# Editing a minibinder against metalloproteinase inhibitor 1

The target is metalloproteinase inhibitor 1 from Colubroidea, possibly a single domain of it.

Target sequence: MDTTKSHGFFLATFLVLMFLGELTEACKCKQITLKDACCTHDFVMRTQFTGVKQDPASPSYMNINIFSIQPVQVFKGPKLVKNARVLYSPESQSHCGYLHRGRLIGEEYLISGSVVENRLQIKLCDFARRWDKVSDKQKVDLKSVVDKNCSTICAKL

Starting binder: QPWGLGVLSSLTKEEIKSFLDDIEELIDSPPYQAVEAGDVFAWKHKSGDIWVVGPDPDDPDVIVHYRYTKEQAREVIAYYKEKLSQ

Modelled complex:
């Protein structure tokens, strides 16, 4: 009687197809503007990326990427930012770890993110743009951050 | 229709064909390689998966990020190549 094997095959095929649909995960977030990153994020900096590896201490439920960085200029953040050499990007089953948009090595980026337990952290929809694509308007916004400590820009927001 | 590649709706037919060919090569590439078309990126993750990120077709201010296994990516590529052949 092959009915059981046929049901098993169709059930397994059906479950695989359902599983594939559920495993095509979407992570949605609104891309932050540079102004809002300046006002709400812990750091804004221009940095070079020089490498990436998986954190061997990652817990079973979360992959933690460690990007190697070399800060070029800090526009906002505590003093530890300018001396930072690593940038953490936690990712999980449904989460938006930072996805580097372009060549990882050799390019400078304007990025924003958070300081969590003295570590720099970045997520997918934190601000990230290759430095040579930063607009004149964004450069004006950066001057406002540096010159005015964000307080004037963010006073009524 | 495969969910998750609605981000391709911002691309021309020719851009999509080229991007799908690039992703096919990416499947067997080392990790941390990336390919792009317009504002859409595909990235080879360390796990071996293909990650695709781009603007939400319903709200271009929203970024959508999808993960595909190699097998899923091959299936999605085949689907779109067939659709585009018409």
């Amino acid at each position: 009687m092959d009915t059981t094997k046929s049901h098993g095959f169709f059930l397994a095929t059906f479950l695989v197809l359902m599983f594939l649909g559920e495993l095509t995960e979407a992570c949605k977030c609104k891309q932050i503007t540079l102004k809002d990153a300046c006002c709400t994020h812990d750091f804004v900096m221009r940095t070079q990326f020089t490498g990436v590896k998986q954190d061997p201490a990652s817990p079973s439920y979360m992959n933690i990427n460690i990007f190697s960085i070399q800060p070029v200029q800090v526009f906002k953040g505590p003093k530890l930012v300018k001396n930072a050499r690593v940038l953490y990007s936690p990712e999980s089953q449904s989460h938006c770890g930072y996805l580097h948009r372009g060549r990882l090595i050799g390019e400078e980026y304007l990025i924003s993110g958070s300081v969590v337990e003295n570590r720099l952290q970045i997520k997918l929809c934190d601000f990230a743009r290759r430095w040579d694509k930063v607009s004149d308007k964004q450069k004006v916004d950066l001057k406002s951050v540096v010159d005015k400590n964000c307080s004037t820009i963010c006073a009524k927001l | 229709q495969p969910w998750g590649l609605g981000v391709l709706s911002s691309l021309t037919k020719e851009e999509i064909k080229s991007f799908l060919d690039d992703i096919e090569e990416l499947i067997d590439s080392p990790p941390y390689q990336a390919v792009e078309a317009g504002d859409v990126f595909a990235w080879k993750h360390k796990s071996g998966d293909i990650w695709v990120v781009g603007p939400d077709p319903d709200d271009p201010d929203v970024i959508v990020h999808y993960r595909y296994t190699k097998e899923q990516a091959r299936e999605v590529i085949a689907y779109y190549k067939e659709k585009l052949s018409q």

Every structure and binding outcome here is a prediction from a computed model, not a measurement.

## The binder's sheet

Do the binder edits Trp3 to Gly and Trp43 to Ile strengthen its hold on the target? No, predicted binding gets weaker, and the starting sequence remains the working design. The edits remove large aromatic side chains from a loop near the N terminus and from strand 2. Neither version can be placed reliably on the target, so contacts cannot explain the loss.

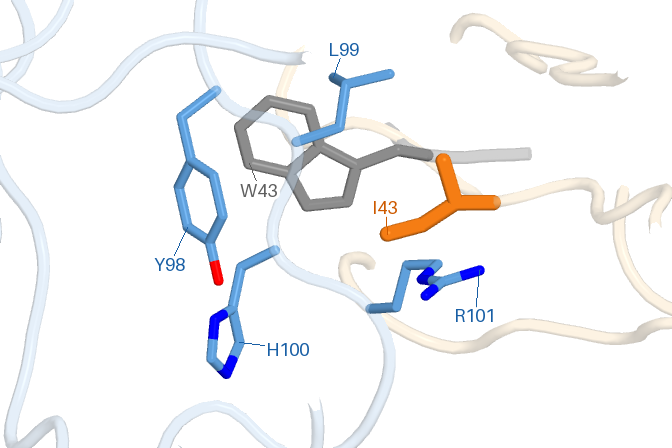
Trp43 to Ile, with the old side chain gray, the new one orange, and target residues Tyr98, Leu99, His100 and Arg101 blue. Throughout, dashed lines are the polar contacts of just the one model drawn; the text counts only contacts that most of the models share.

Does the variant with Ile63 to Gln and Val64 to Leu bind more tightly or more loosely? More loosely, the model says, and both edits are dropped. Its position on the target is again uncertain. Ile and Val branch close to the backbone, which suits a strand, so replacing them may unsettle strand 4.

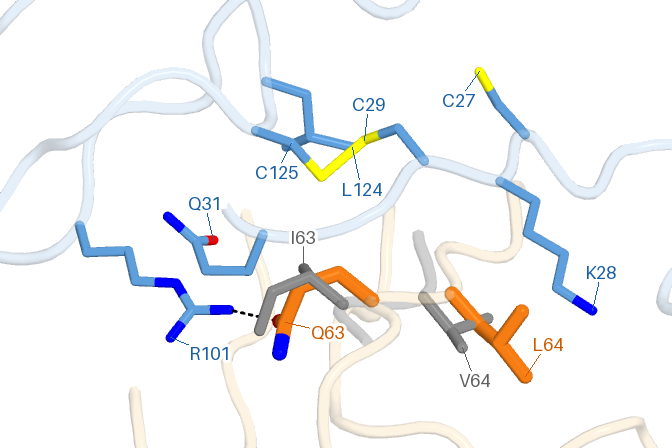
Ile63 to Gln and Val64 to Leu, with target residues including Lys28, Cys29, Gln31 and Leu124.

Is binding worse or better with Trp51 to Ser? It is predicted to be far better, and the edit joins the working design. The binder now settles into a definite position, with Ser51 on strand 3 just grazing the target's Leu99. So slight a contact suggests that the gain comes from removing a bulky ring that kept the surfaces apart.

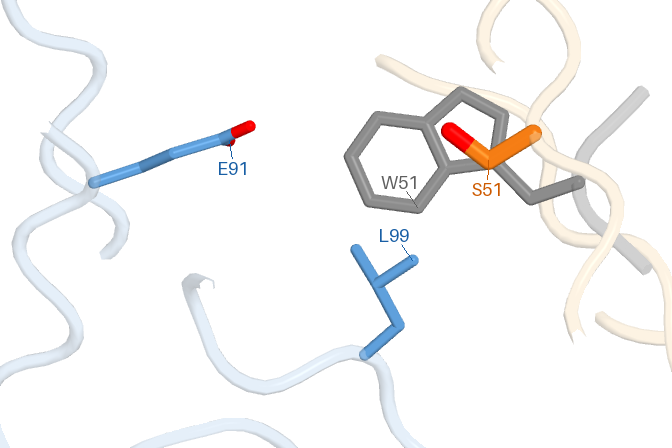
Trp51 to Ser, with the target's Glu91 and Leu99.

Is the variant with Asp61 to Asn and His65 to Met a stronger binder? No, it is expected to bind about as well, so neither edit is kept. Either residue at loop position 61 makes a backbone hydrogen bond with the target's Gln31. On strand 4, Met65 keeps histidine's contacts with the target's Cys27 and Leu99, but trades Ala26 for Glu91 and Leu124. The gains and losses may cancel.

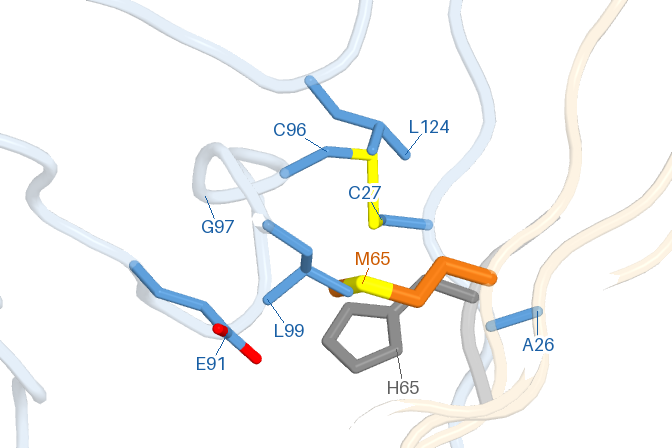
His65 to Met, with target residues including Ala26, Cys27, Glu91, Leu99 and Leu124.

Does Lys46 to Met tighten the binder's grip? No, computed binding stays roughly where it was, and Lys46 remains. Both side chains only brush the target's Gln54 from a binder loop, so the charge seems to matter little at this step.

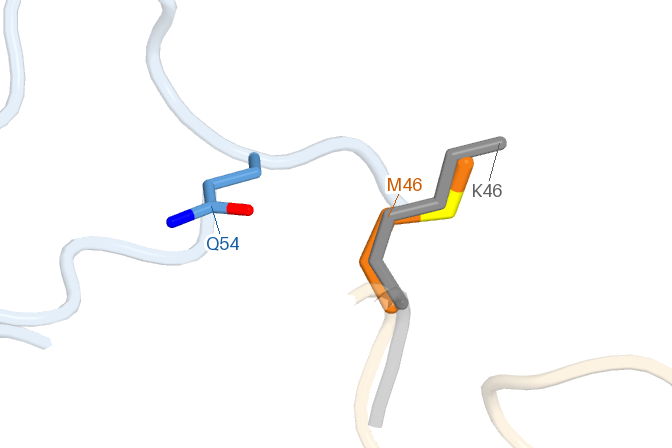
Lys46 to Met, with the target's Gln54.

Do His45 to Leu and Ser51 to Phe make binding tighter or looser? Far looser in the prediction, and the pair is discarded. The old residues, on strands 2 and 3, lie lightly against the target's Leu99, whereas the variant has no dependable placement at all. A ring at 51 may bring back the obstruction suspected with Trp, though Leu45 could share the blame.

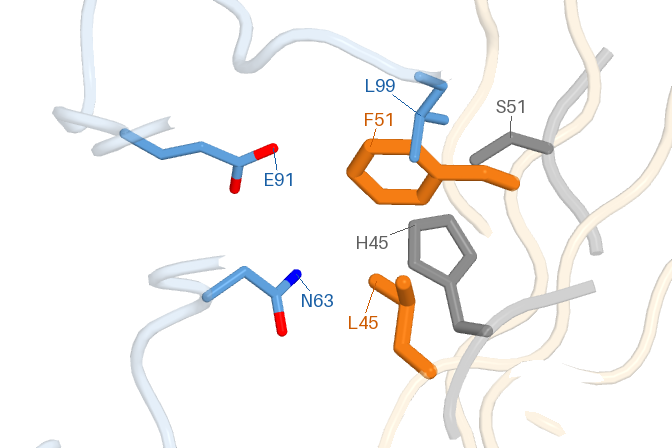
Ser51 to Phe and His45 to Leu, with the target's Asn63, Glu91 and Leu99.

## Around the target's Val52 and Arg101

Is binding better or worse with Tyr32 to Asp? Worse, as modelled, so Tyr32 stays. From binder strand 1, the tyrosine rests against the target's Val52 and Lys53 and hydrogen-bonds to the backbone of Gln54. Asp keeps only the Val52 contact, and a short, charged side chain is probably a poor cover for this stretch of target strand.

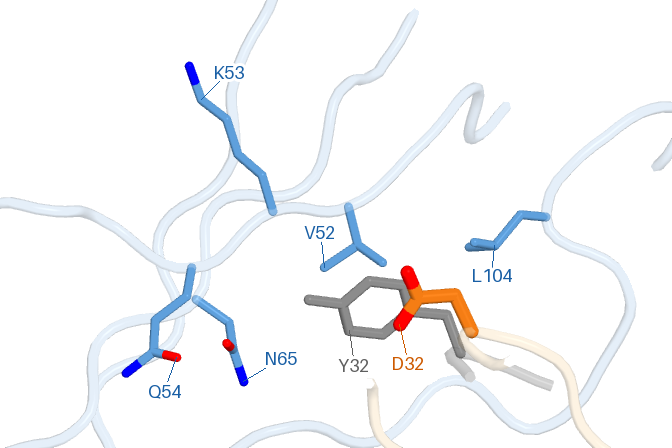
Tyr32 to Asp, with target residues including Val52, Lys53 and Gln54.

Do Glu36 to Gln and Phe41 to Tyr give a stronger binder? No, a weaker one is predicted, and neither is adopted. Neutral Gln on strand 1 gives up the salt bridge to the target's Arg101, and the binder's Gly38 loses its backbone hydrogen bond to that arginine. On strand 2, Tyr41 still lies against the target's Leu99 and Arg101 and adds a hydrogen bond to the Leu99 backbone. The lost charge pairing is the likelier cause, but the edits are not tested separately.

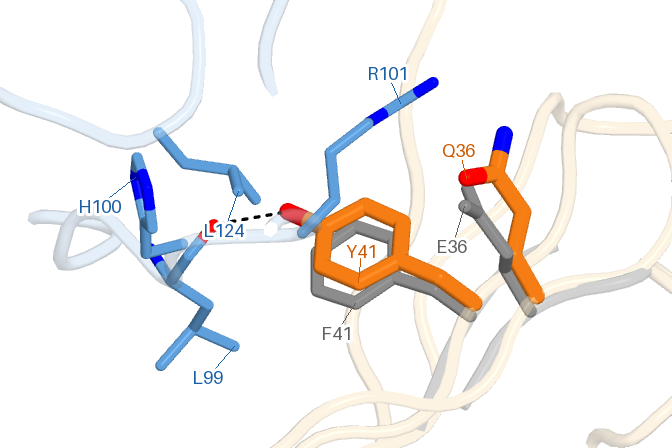
Phe41 to Tyr and Glu36 to Gln, with the target's Leu99, His100, Arg101 and Leu124.

Do Tyr32 to Ile and His65 to Ala strengthen the hold? No, predicted binding gets much weaker, and the working design stands. Ile32 reaches only the target's Val52, while Ala65 retains only the backbone hydrogen bond to the target's Cys27. The whole binder shifts, breaking the links from its Glu36 and Gly38 to Arg101 and from its Phe41 to Leu99. This step alone cannot say which edit is responsible.

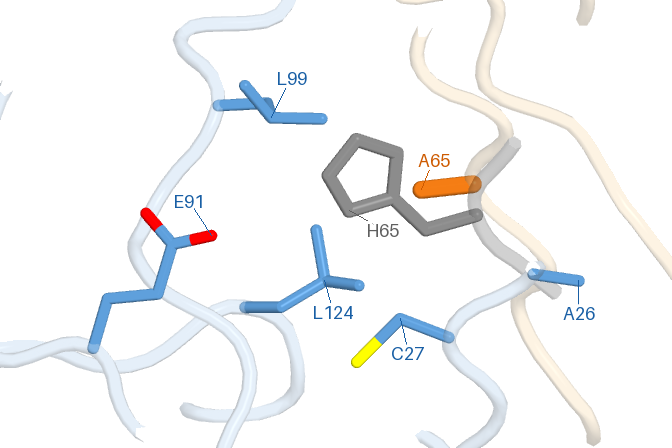
His65 to Ala, with target residues including Ala26, Cys27 and Leu99.

## The target's N-terminal helix, strands and loops

Does the Pro2 to Leu variant bind more tightly or more loosely? Neither: it is modelled to bind about as well, and Pro2 stays. In the binder's opening loop, proline skims the target's Leu17 and Gly21, while leucine leans on Met18. That nonpolar contact with the helix apparently adds little.

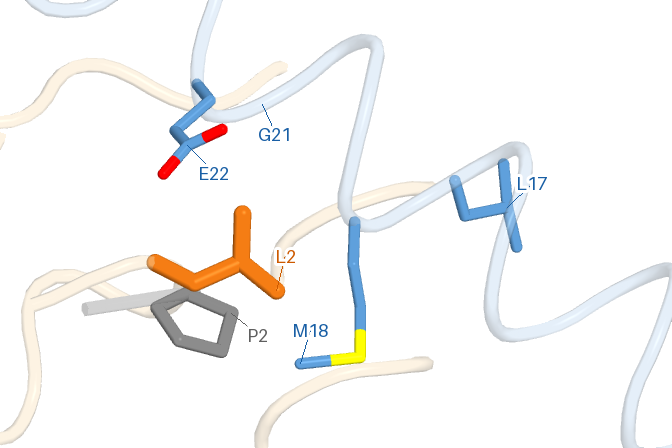
Pro2 to Leu, with the target's Leu17, Met18, Gly21 and Glu22.

Is binding worse or better with Tyr32 to Phe and His65 to Ala? Better, by prediction, and both enter the working design. Phe32 loses the hydrogen bond to the target's Gln54 but still covers Val52 and Lys53, and the binder's Lys46 now rests against Gln54. Ala65 again keeps only its backbone bond to the target's Cys27.

This variant differs from the much poorer one with Ile32 only at position 32, so a flat ring appears to fit there far better than a branched chain. The contacts do not clearly explain the gain over the previous working design.

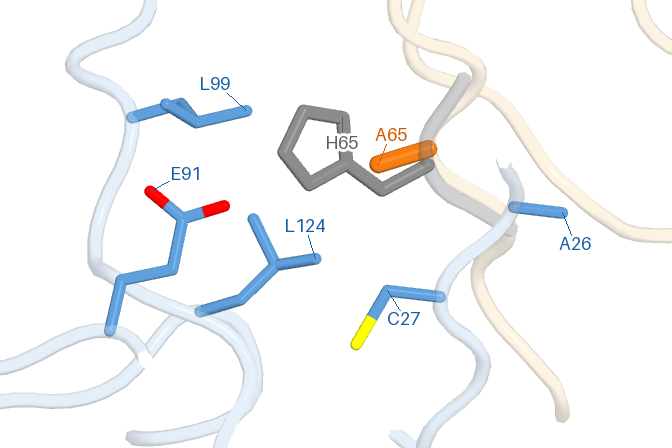
His65 to Ala, with the target's Ala26, Cys27, Glu91, Leu99 and Leu124.

Is the variant with Gly38 to Ala and Tyr68 to Arg a stronger binder? No, its computed binding is about the same, and it is set aside. Loop residue 38 bonds to the target's Arg101 through its backbone, which Ala can do too. On strand 4, Tyr68 grazes the target's Thr24, and Arg also brushes Glu25 without forming a salt bridge.

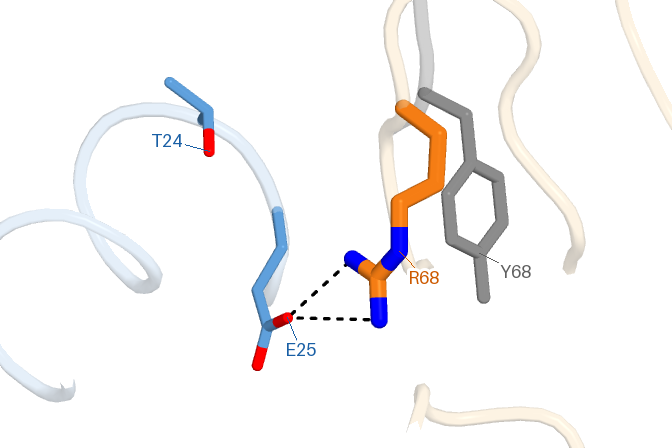
Tyr68 to Arg, with the target's Thr24 and Glu25.

Do Phe32 to Gln and Gln72 to Leu improve the grip? No, binding is expected to weaken, so both are dropped. Gln32 still meets the target's Val52 and hydrogen-bonds to its backbone, but loses Lys53. Position 72 in binder helix 3, previously without a lasting contact, now sits against the target's Leu20. Losing the ring plausibly outweighs that gain, in keeping with the other edits at 32.

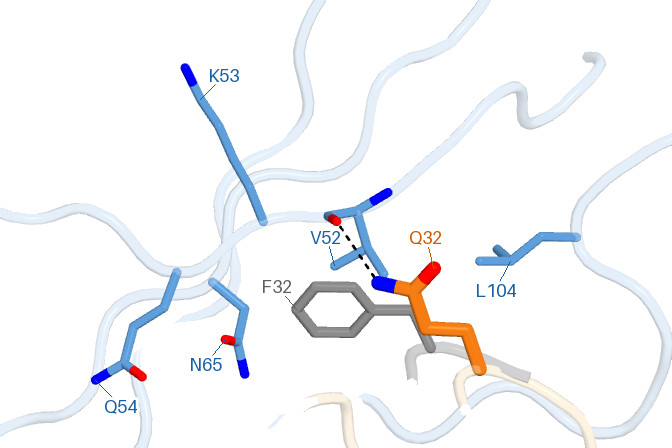
Phe32 to Gln, with target residues including Val52, Lys53 and Gln54.

Is binding tighter or looser with Ala34 to Ser? Neither, according to the model, and Ala34 stays. On strand 1, Ala scarcely reaches the target's His100 and Gly102, while Ser hydrogen-bonds to their backbones. Such bonds may only repay the cost of taking those polar groups away from water.

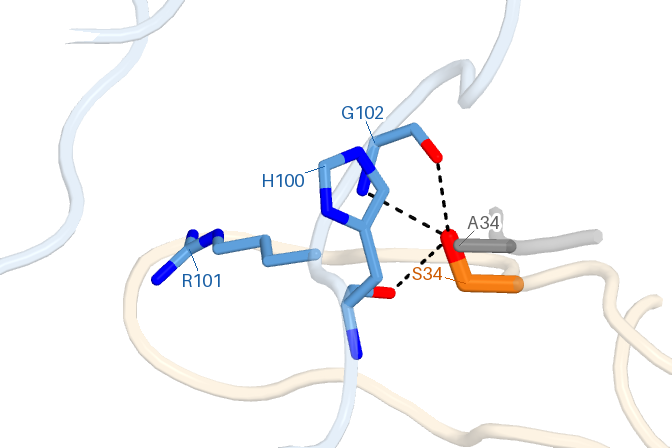
Ala34 to Ser, with the target's His100, Arg101 and Gly102.

Is binding better or worse with Phe32 to Tyr and Tyr66 to Thr? The prediction is better, and both are carried forward. The restored Tyr32 covers the target's Val52 and Lys53 as Phe did. On strand 4, Tyr66 presses against the target's Ala26, whereas Thr only skims Thr24 through Ala26.

Elsewhere, the binder's His45 and Ser51 gain hydrogen bonds to the target's Glu91 and Gln93 respectively, and its Trp3 meets the target's Leu17. The smaller, strand-friendly Thr may let the sheet seat better, though neither edit is isolated.

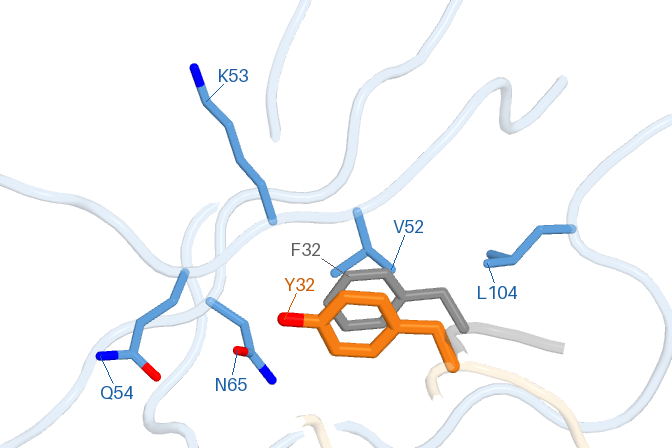
Phe32 to Tyr, with target residues including Val52, Lys53 and Gln54.

Do Val40 to Ile and Ala65 to Gln make a stronger binder? No, it is computed to be weaker, and neither is kept. Position 40 on strand 2 hardly reaches the target's Arg101 either way. Gln65 keeps the backbone bond but lies against the target's Cys27 and Leu99 instead of Gln93, and the binder's Ser51 loses its contacts with Gln93 and Leu99. That rearrangement may be the cost, though Ile40 cannot be ruled out.

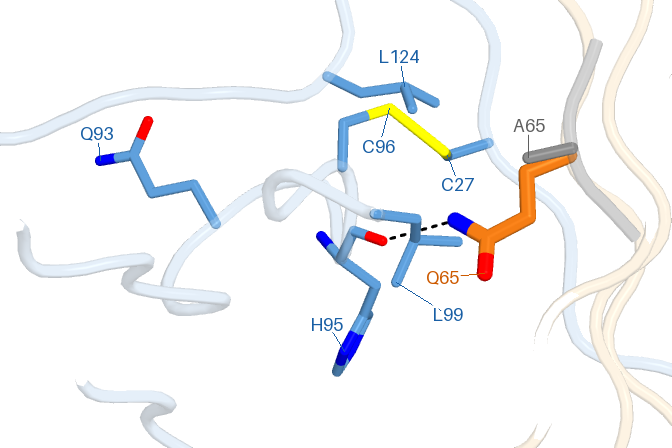
Ala65 to Gln, with target residues including Cys27, Gln93 and Leu99.

## The whole interface

The best design of the series carries Trp51 to Ser, His65 to Ala and Tyr66 to Thr. It is predicted to bind far better than the start, with a confidently modelled interface.

Final binder: QPWGLGVLSSLTKEEIKSFLDDIEELIDSPPYQAVEAGDVFAWKHKSGDISVVGPDPDDPDVIVATRYTKEQAREVIAYYKEKLSQ

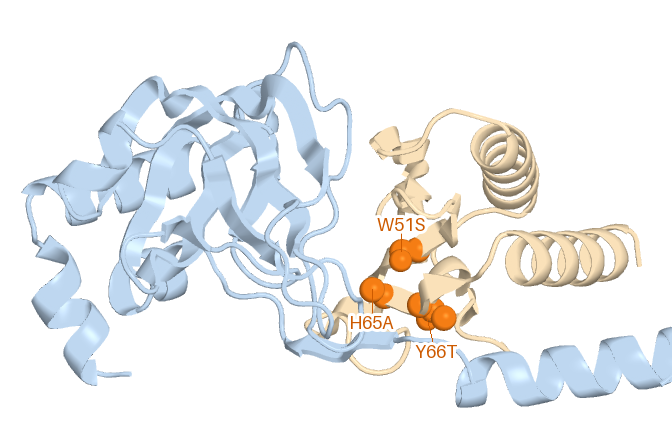
The final complex, with the target pale blue, the binder pale orange, and side chains that differ from the start as orange spheres.

The predictions favor a binder that pairs backbone to backbone with the target, here through binder residues 61, 63, 65 and 67 against Gln31, Cys29, Cys27 and Glu25. Along that edge, the binder's nonpolar Ile63 meets the target's Leu124 and Cys125, and its Arg67 forms salt bridges with Glu25 and Glu91. Its aromatic Phe41 and Trp43 cover the target loop around Leu99. These roles come from the modelled structure and are not tested singly.

The clearest preferences in the binder are a small residue at 51, facing the target's Leu99, and an aromatic ring at 32, over Val52 and Lys53. Paired edits also point to an acidic residue at 36 for the target's Arg101 and, more tentatively, compact residues at 65 and 66.

The predictions argue against bulky rings at 51, losing the ring at 32, and probably neutralizing 36. Extra contacts from positions 2 and 34 bring no clear predicted benefit, so a new contact alone is a weak reason to keep an edit.